# Nanobody design against Immunity protein 8

The target is Immunity protein 8 of a polymorphic toxin system from Streptosporangiaceae.

Target sequence: MSSFRWPDLEDGHGVADPAHACELLEMYVGPQSEPGEERFQLTVCTPSALAERLHHHPVLIGRHWLFVPELRPAEVGRWLSDRIAVLEAATWSELAAKIGRIGEWEFEDWLGGPEE

Starting nanobody, numbered sequentially along the chain: QVQLVESGGGLVQPGGSLRLSCAASGFTFSDFSEYSLGWFRQAPGQGLEAVAAIGYNEKSHYYADSVKGRFTISRDNSKNTLYLQMNSLRAEDTAVYYCAARGRGQSYYNYPDFYWGQGTLVTVSS

The two are predicted to dock like this:
Amino acid sequence: MSSFRWPDLEDGHGVADPAHACELLEMYVGPQSEPGEERFQLTVCTPSALAERLHHHPVLIGRHWLFVPELRPAEVGRWLSDRIAVLEAATWSELAAKIGRIGEWEFEDWLGGPEE
Amino acid sequence: QVQLVESGGGLVQPGGSLRLSCAASGFTFSDFSEYSLGWFRQAPGQGLEAVAAIGYNEKSHYYADSVKGRFTISRDNSKNTLYLQMNSLRAEDTAVYYCAARGRGQSYYNYPDFYWGQGTLVTVSS
């Protein structure tokens, strides 16, 4: 089960300029057999917005970025859902680590999941 | 900006209990609920050890094997406070305990912000 939230976008009005945008995305994904979801975060960014960001921050570590020619929240959500749906693992913690290659898992580098 | 202040440490006998609190400030109340929270500890002469973590939704809990079954992490988002209930304390639990918070990534850096408290000392001794 997965859902998405764009915390810095208001009221579902969408992105003001889809061709020039850089937005935080929260993915909420949980174990298939249990209720509850954990948070994975990534930045969805257009090339022009990335270029502007680099003028202010000349070096950026590129972990957990998703690059798009235009930022369309519904299309991003569909792509991520399809990508996550094909991931498989024996345990939730192993699956969360695989999802963590896309978006930063809220428990990354803490405990590694004590229930493993 | 974000500040974390631990309290509740002290001297306790083996088998005893303590409850640590971590008061968070420097953000609005809605911002605390967005953070994943946890406790770390450092015993004298040793490295930092993760003890427990709790997710933004309060249902996801993680514990180090050394404390599982004895410690319980919880949060109260209405009070911007994180808790660690420590039961059946042992000498090896003696350490400085640190509260930590991990928020959403910064829009310009894509790094999660880690914020740390100053620590509270727990001594388990006869």

All structures here are computer models, and the effects on binding are predicted from them rather than measured.

## Trial 1: S36T/R104Y

The double mutation S36T/R104Y leaves predicted affinity about the same. In the binder's CDR1, threonine keeps serine's hydrogen bond to target E106 and, with an extra methyl group, also lies against target F107 and W110. In CDR3, replacing R104 removes a salt bridge to target E26, contact with P7 and a possible repulsion from R5. The tyrosine rests on target R39, Q41 and E106 instead. Gains and losses may cancel, and the starting design remains the parent sequence.

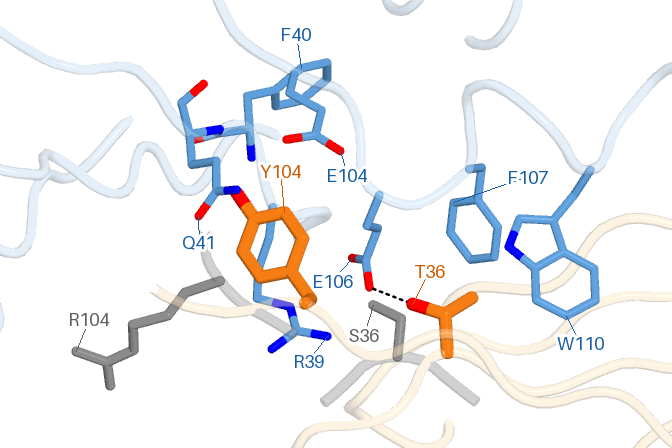
S36T and R104Y near target R39, Q41, E106, F107 and W110, with old side chains in gray, new ones in orange and target residues in blue. Here and below, any dashes link polar atoms that lie close in one sampled model; only those that persist from model to model count as bonds in the text.

## Trial 2: A100W/G103Y

With A100W/G103Y, the modelled interface deteriorates. Both original CDR3 residues are small: A100 grazes target W110, and G103 grazes target R39 and Q41. The aromatic replacements cannot be placed reliably, so their contacts are unknown. There may be too little room for one or both rings, and neither mutation is kept.

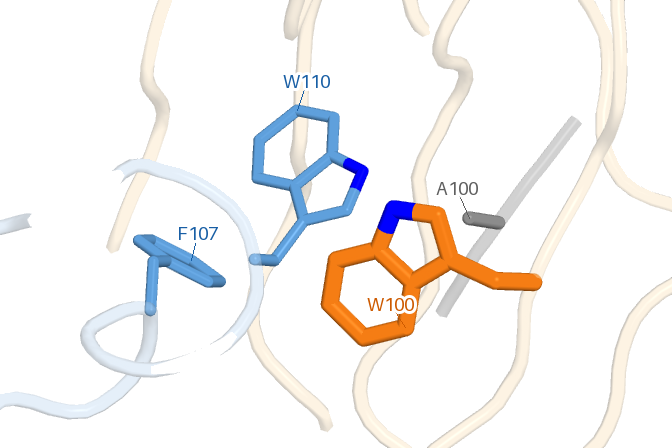
A100W beside target F107 and W110.

## Trial 3: Y56T

Y56T makes little difference to predicted affinity. This CDR2 tyrosine lies against target Y28, E38 and R39. Threonine gives up that packing but retains the hydrogen bond to target E106, which comes from the binder's backbone and needs no particular side chain. The ring appears to contribute less than its contacts suggest. The parent sequence keeps Y56.

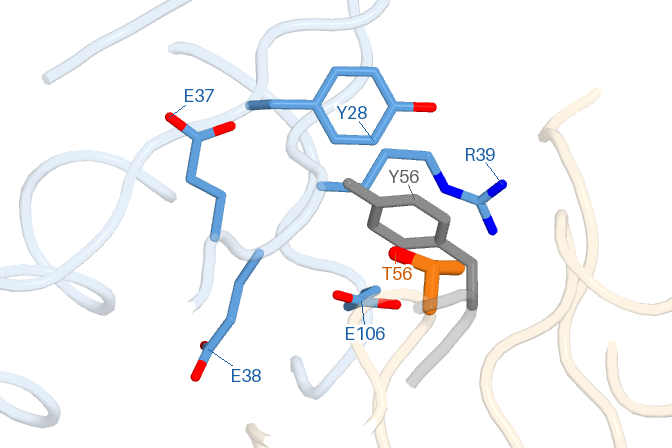
Y56T with target Y28, E38, R39 and E106.

## Trial 4: Y62D/Y109V

The modelled interaction is about as strong after Y62D/Y109V as before. In CDR2, Y62 hydrogen-bonds to target E38 and contacts F107, L111 and P114, whereas aspartate retains only L111. In CDR3, valine loses tyrosine's hydrogen bond and packing with target H57 and only brushes T43 and W65. New hydrogen bonds elsewhere, including one from binder S36 to target R39, might compensate. The pair is not carried forward.

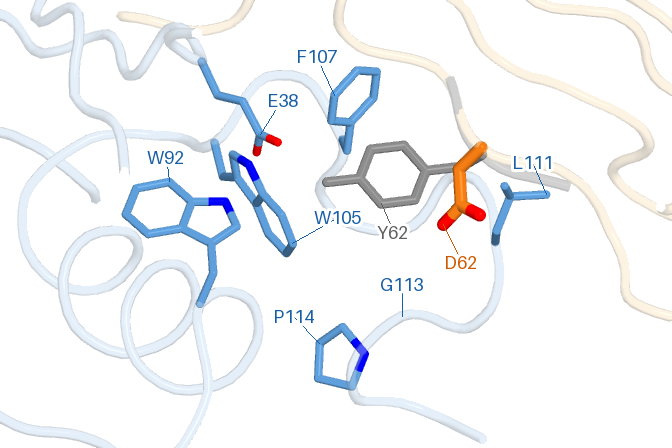
Y62D near target E38, F107, L111 and P114.

## Trial 5: S36T/R102K

Predicted affinity is higher with S36T/R102K. Binder T36 again keeps the hydrogen bond to target E106 while adding contact with F107 and W110. In CDR3, K102 preserves arginine's salt bridge to target E104 and its packing against W110, and gains a salt bridge to D109. Its hydrogen bonds to the target backbone shift from E106 and E108 to W105 and E106.

Lysine's compact charged tip may suit this acidic loop, but neither mutation is tested alone, so the gain belongs to the pair. Both enter the parent sequence.

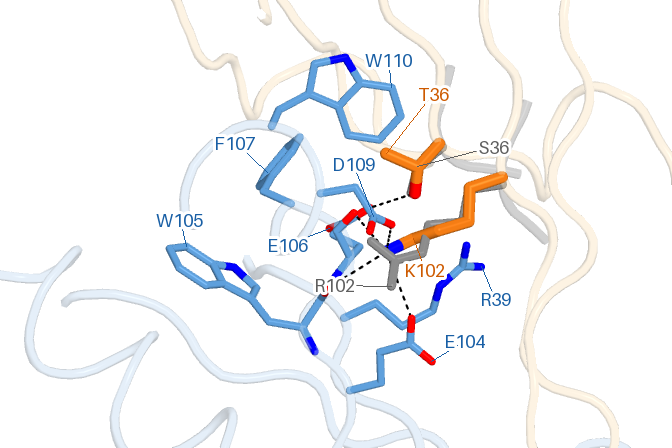
S36T and R102K with target E104, E106, F107, D109 and W110.

## Trial 6: R104Q

R104Q weakens the modelled interaction. In the current parent sequence, this CDR3 arginine rests against target P7 and L24. Glutamine is shorter and uncharged and may be unable to replace it, although the mutant's placement is too uncertain to show what is lost. R104 stays.

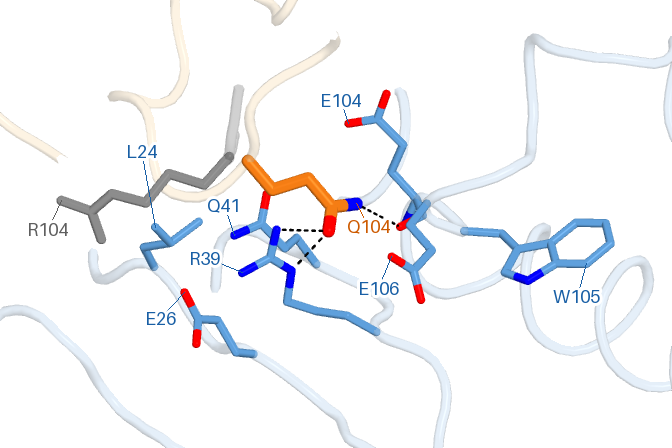
R104Q near target L24, E26, R39 and Q41.

## Trial 7: S60R/G105R

S60R/G105R improves the modelled interface greatly. In CDR2, serine contacts only target E38 and F107. R60 keeps these partners, forms salt bridges with target E34 and E38, lies along P31 and G36, and hydrogen-bonds to the backbone of P35. A long, positive side chain is a plausible match for this acidic stretch.

In CDR3, R105 keeps glycine's backbone hydrogen bond to target Q41. It adds packing against target L24, Q41 and H64, plus hydrogen bonds to the backbone of Q41, R63 and H64. Either site could supply much of the gain, and both mutations are carried forward.

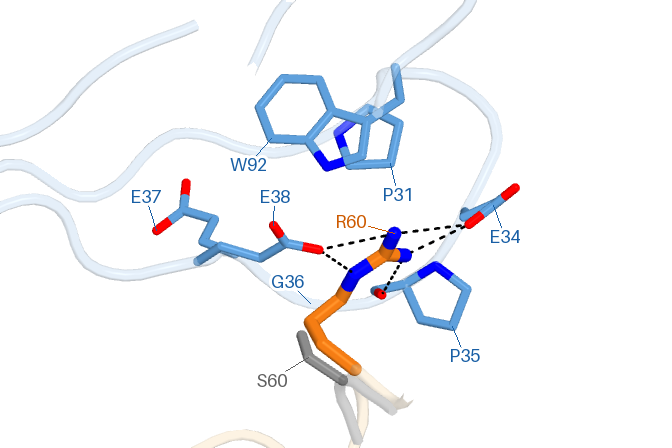
S60R alongside target P31, E34, P35, G36 and E38.

## Trial 8: H61T

After H61T, predicted affinity is essentially unchanged. Although this CDR2 position sits between the binder's interface residues R60 and Y62, neither histidine nor threonine makes a consistent contact with the target, which probably explains the indifference. The parent sequence retains H61.

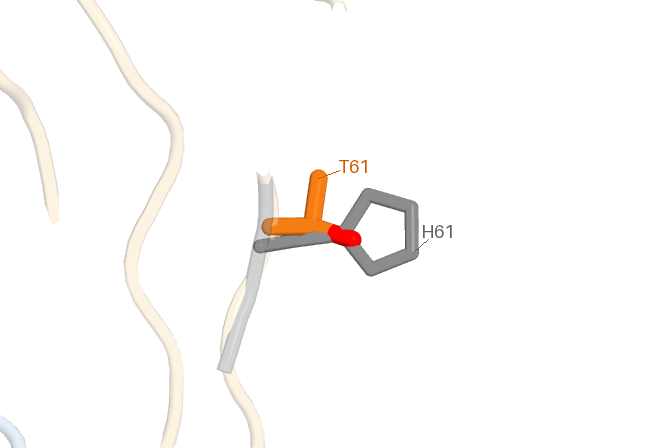
H61T, with no target residue near enough to be shown.

## Trial 9: T36I

T36I lowers predicted affinity. Isoleucine is branched like threonine, but it is larger and has no hydroxyl. It still touches target E106 and W110, yet loses the hydrogen bond to E106 and the contact with F107. Binder K102 also loses its hydrogen bond to the backbone of target W105. This CDR1 site seems to prefer a small polar side chain, and T36 is retained.

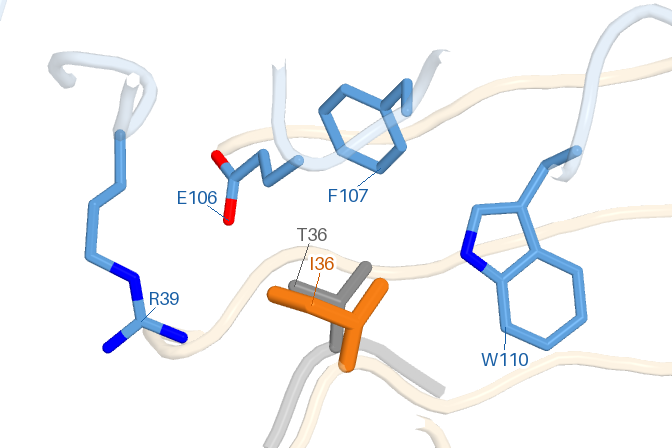
T36I next to target R39, E106, F107 and W110.

## Trial 10: R105M

The modelled interaction gets stronger with R105M. Methionine keeps this CDR3 position's backbone hydrogen bond to target Q41 and its packing against L24 and Q41, and contacts L42 in place of H64. Arginine's additional hydrogen bonds to the target backbone disappear, while the backbone of binder G103 gains one to target Q41.

Burying a charged group means stripping away water, a cost that hydrogen bonds do not always repay. A flexible nonpolar chain may therefore fit better beside these leucines. M105 joins the parent sequence.

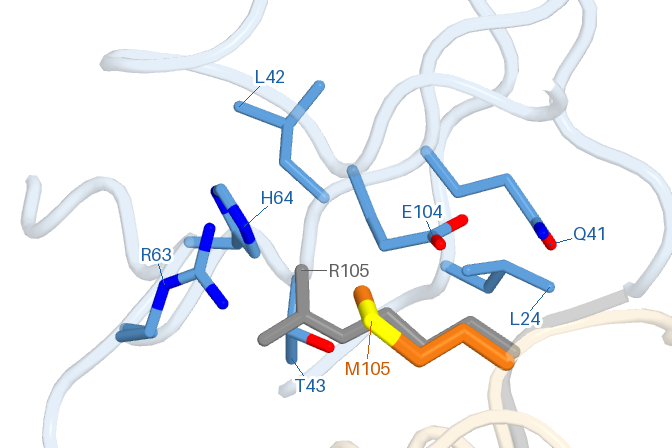
R105M among target L24, Q41, L42, R63 and H64.

## Trial 11: F114I

F114I raises predicted affinity. The CDR3 phenylalanine lies against target D109 and W110, whereas isoleucine only skims W110, so the local contacts do not explain the gain. Elsewhere, binder K102 gains a hydrogen bond to the backbone of target E108, and binder Y56 and R60 add packing against target E38 and E37, respectively, while some other contacts are lost. The smaller side chain may let the interface settle differently. I114 is carried forward.

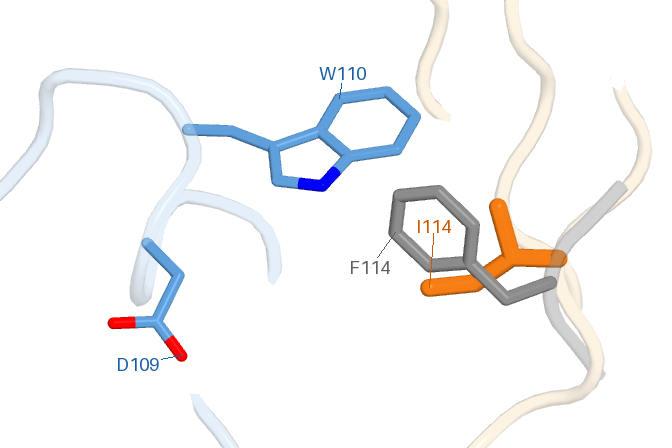
F114I beside target D109 and W110.

## Trial 12: Y56F/Y109F

Y56F/Y109F leaves the modelled interface about as good as before. Each mutation removes a hydroxyl. In CDR2, F56 reproduces tyrosine's packing against target Y28, E38 and R39 and its backbone hydrogen bond to E106. In CDR3, Y109 by now only grazes target I61, and F109 has no consistent partner. Neither hydroxyl appears important, and the parent sequence stays as it is.

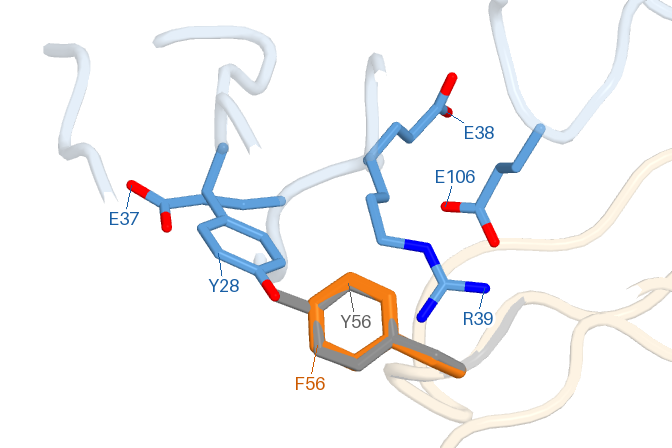
Y56F with target Y28, E38, R39 and E106.

## Trial 13: Y109P

Predicted affinity holds steady with Y109P. Tyrosine's marginal contact with target I61 disappears, and proline finds no lasting contact of its own. Since proline both removes the aromatic ring and restricts the backbone, the result suggests that this CDR3 position is permissive. The mutation is not adopted.

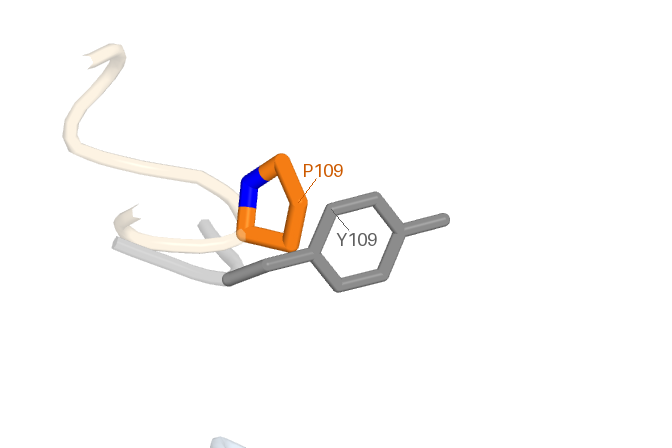
Y109P, with no target residue close enough to draw.

## Trial 14: T36R/R60W

With T36R/R60W, the modelled interface deteriorates sharply. Binder R36 gains a salt bridge to target E104, but sits near the positive target R39 and loses threonine's packing against F107 and W110. Binder W60 lies against target Y28, E37, E38, R39 and E106, but cannot form arginine's salt bridges to target E34 and E38. Excess bulk and repulsion at position 36 and lost charge pairing at position 60 could all contribute. The pair is discarded.

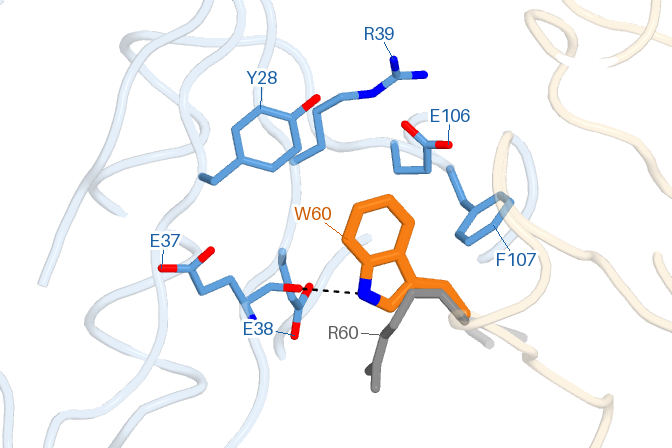
R60W near target Y28, E37, E38, R39 and E106, with the old binder laid onto the new pose.

## Trial 15: R104L

Predicted affinity is lower with R104L. In this parent sequence, binder R104 forms a salt bridge with target D8 and rests on L24. Leucine loses both and makes only glancing contact with target E26, R39 and Q41. Glutamine also fares worse here, while tyrosine is tolerated alongside S36T, so reach and contact area may matter as well as charge. R104 is kept.

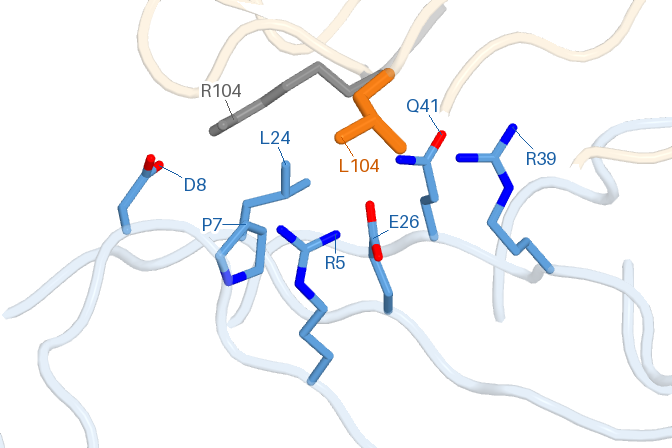
R104L near target D8, L24, E26, R39 and Q41.

## Trial 16: R60F/K102S

R60F/K102S makes the modelled interaction much weaker. Binder F60 preserves most of arginine's packing, but loses the salt bridges to target E34 and E38 and the hydrogen bond to the P35 backbone. Binder S102 gives up lysine's salt bridge to target E104 and its contacts with E106, E108 and W110, making only a backbone hydrogen bond to target R39. Removing positive charge from both acidic patches is a likely cause, though the two effects cannot be separated. Neither mutation is kept.

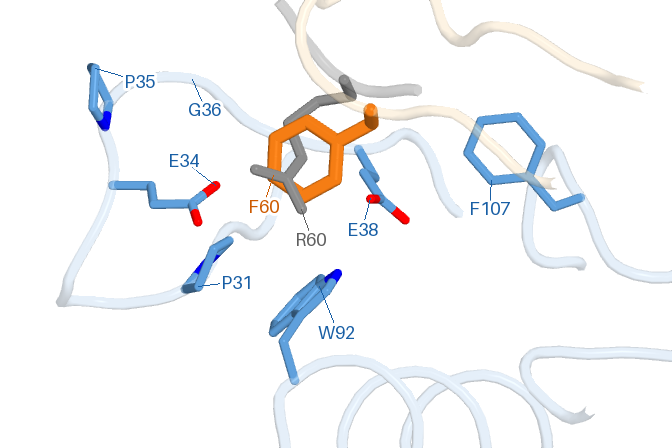
R60F alongside target P31, E34, G36, E38 and F107.

## The resulting design

The best design is the parent sequence established in trial 11, which carries S36T/S60R/R102K/G105M/F114I. Its predicted affinity is much higher than that of the starting nanobody, and its interface is modelled with confidence.

Final sequence: QVQLVESGGGLVQPGGSLRLSCAASGFTFSDFSEYTLGWFRQAPGQGLEAVAAIGYNEKRHYYADSVKGRFTISRDNSKNTLYLQMNSLRAEDTAVYYCAAKGRMQSYYNYPDIYWGQGTLVTVSS

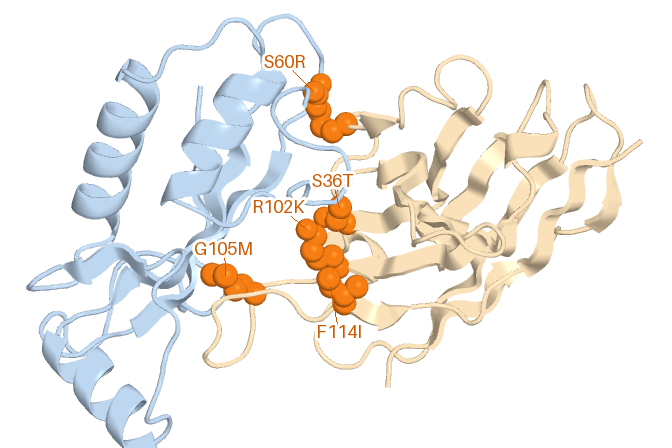
The final complex, with the target in pale blue, the binder in pale orange and the side chains that differ from the start as orange spheres.

## What this target wants from a binder

The predictions favor long, positive side chains facing two acidic patches: binder R60 at target E34 and E38, and binder K102 at the loop beginning with target E104. The evidence for both comes from paired mutations, so their individual contributions are uncertain.

Single mutations support a small hydrogen-bonding residue, threonine, at binder position 36, beside target E106, F107 and W110. They also favor arginine at binder position 104, within reach of target D8, and methionine over arginine at 105, against target L24 and L42. Isoleucine is preferred to phenylalanine at binder position 114, for reasons that remain unclear. Binder positions 56, 61, 62 and 109 tolerate the replacements tried without benefiting from them.

The predictions argue against isoleucine at binder position 36, glutamine or leucine at 104, and large aromatic rings at 100 and 103 together. They most strongly disfavor an aromatic residue at 60 combined with either arginine at 36 or serine at 102.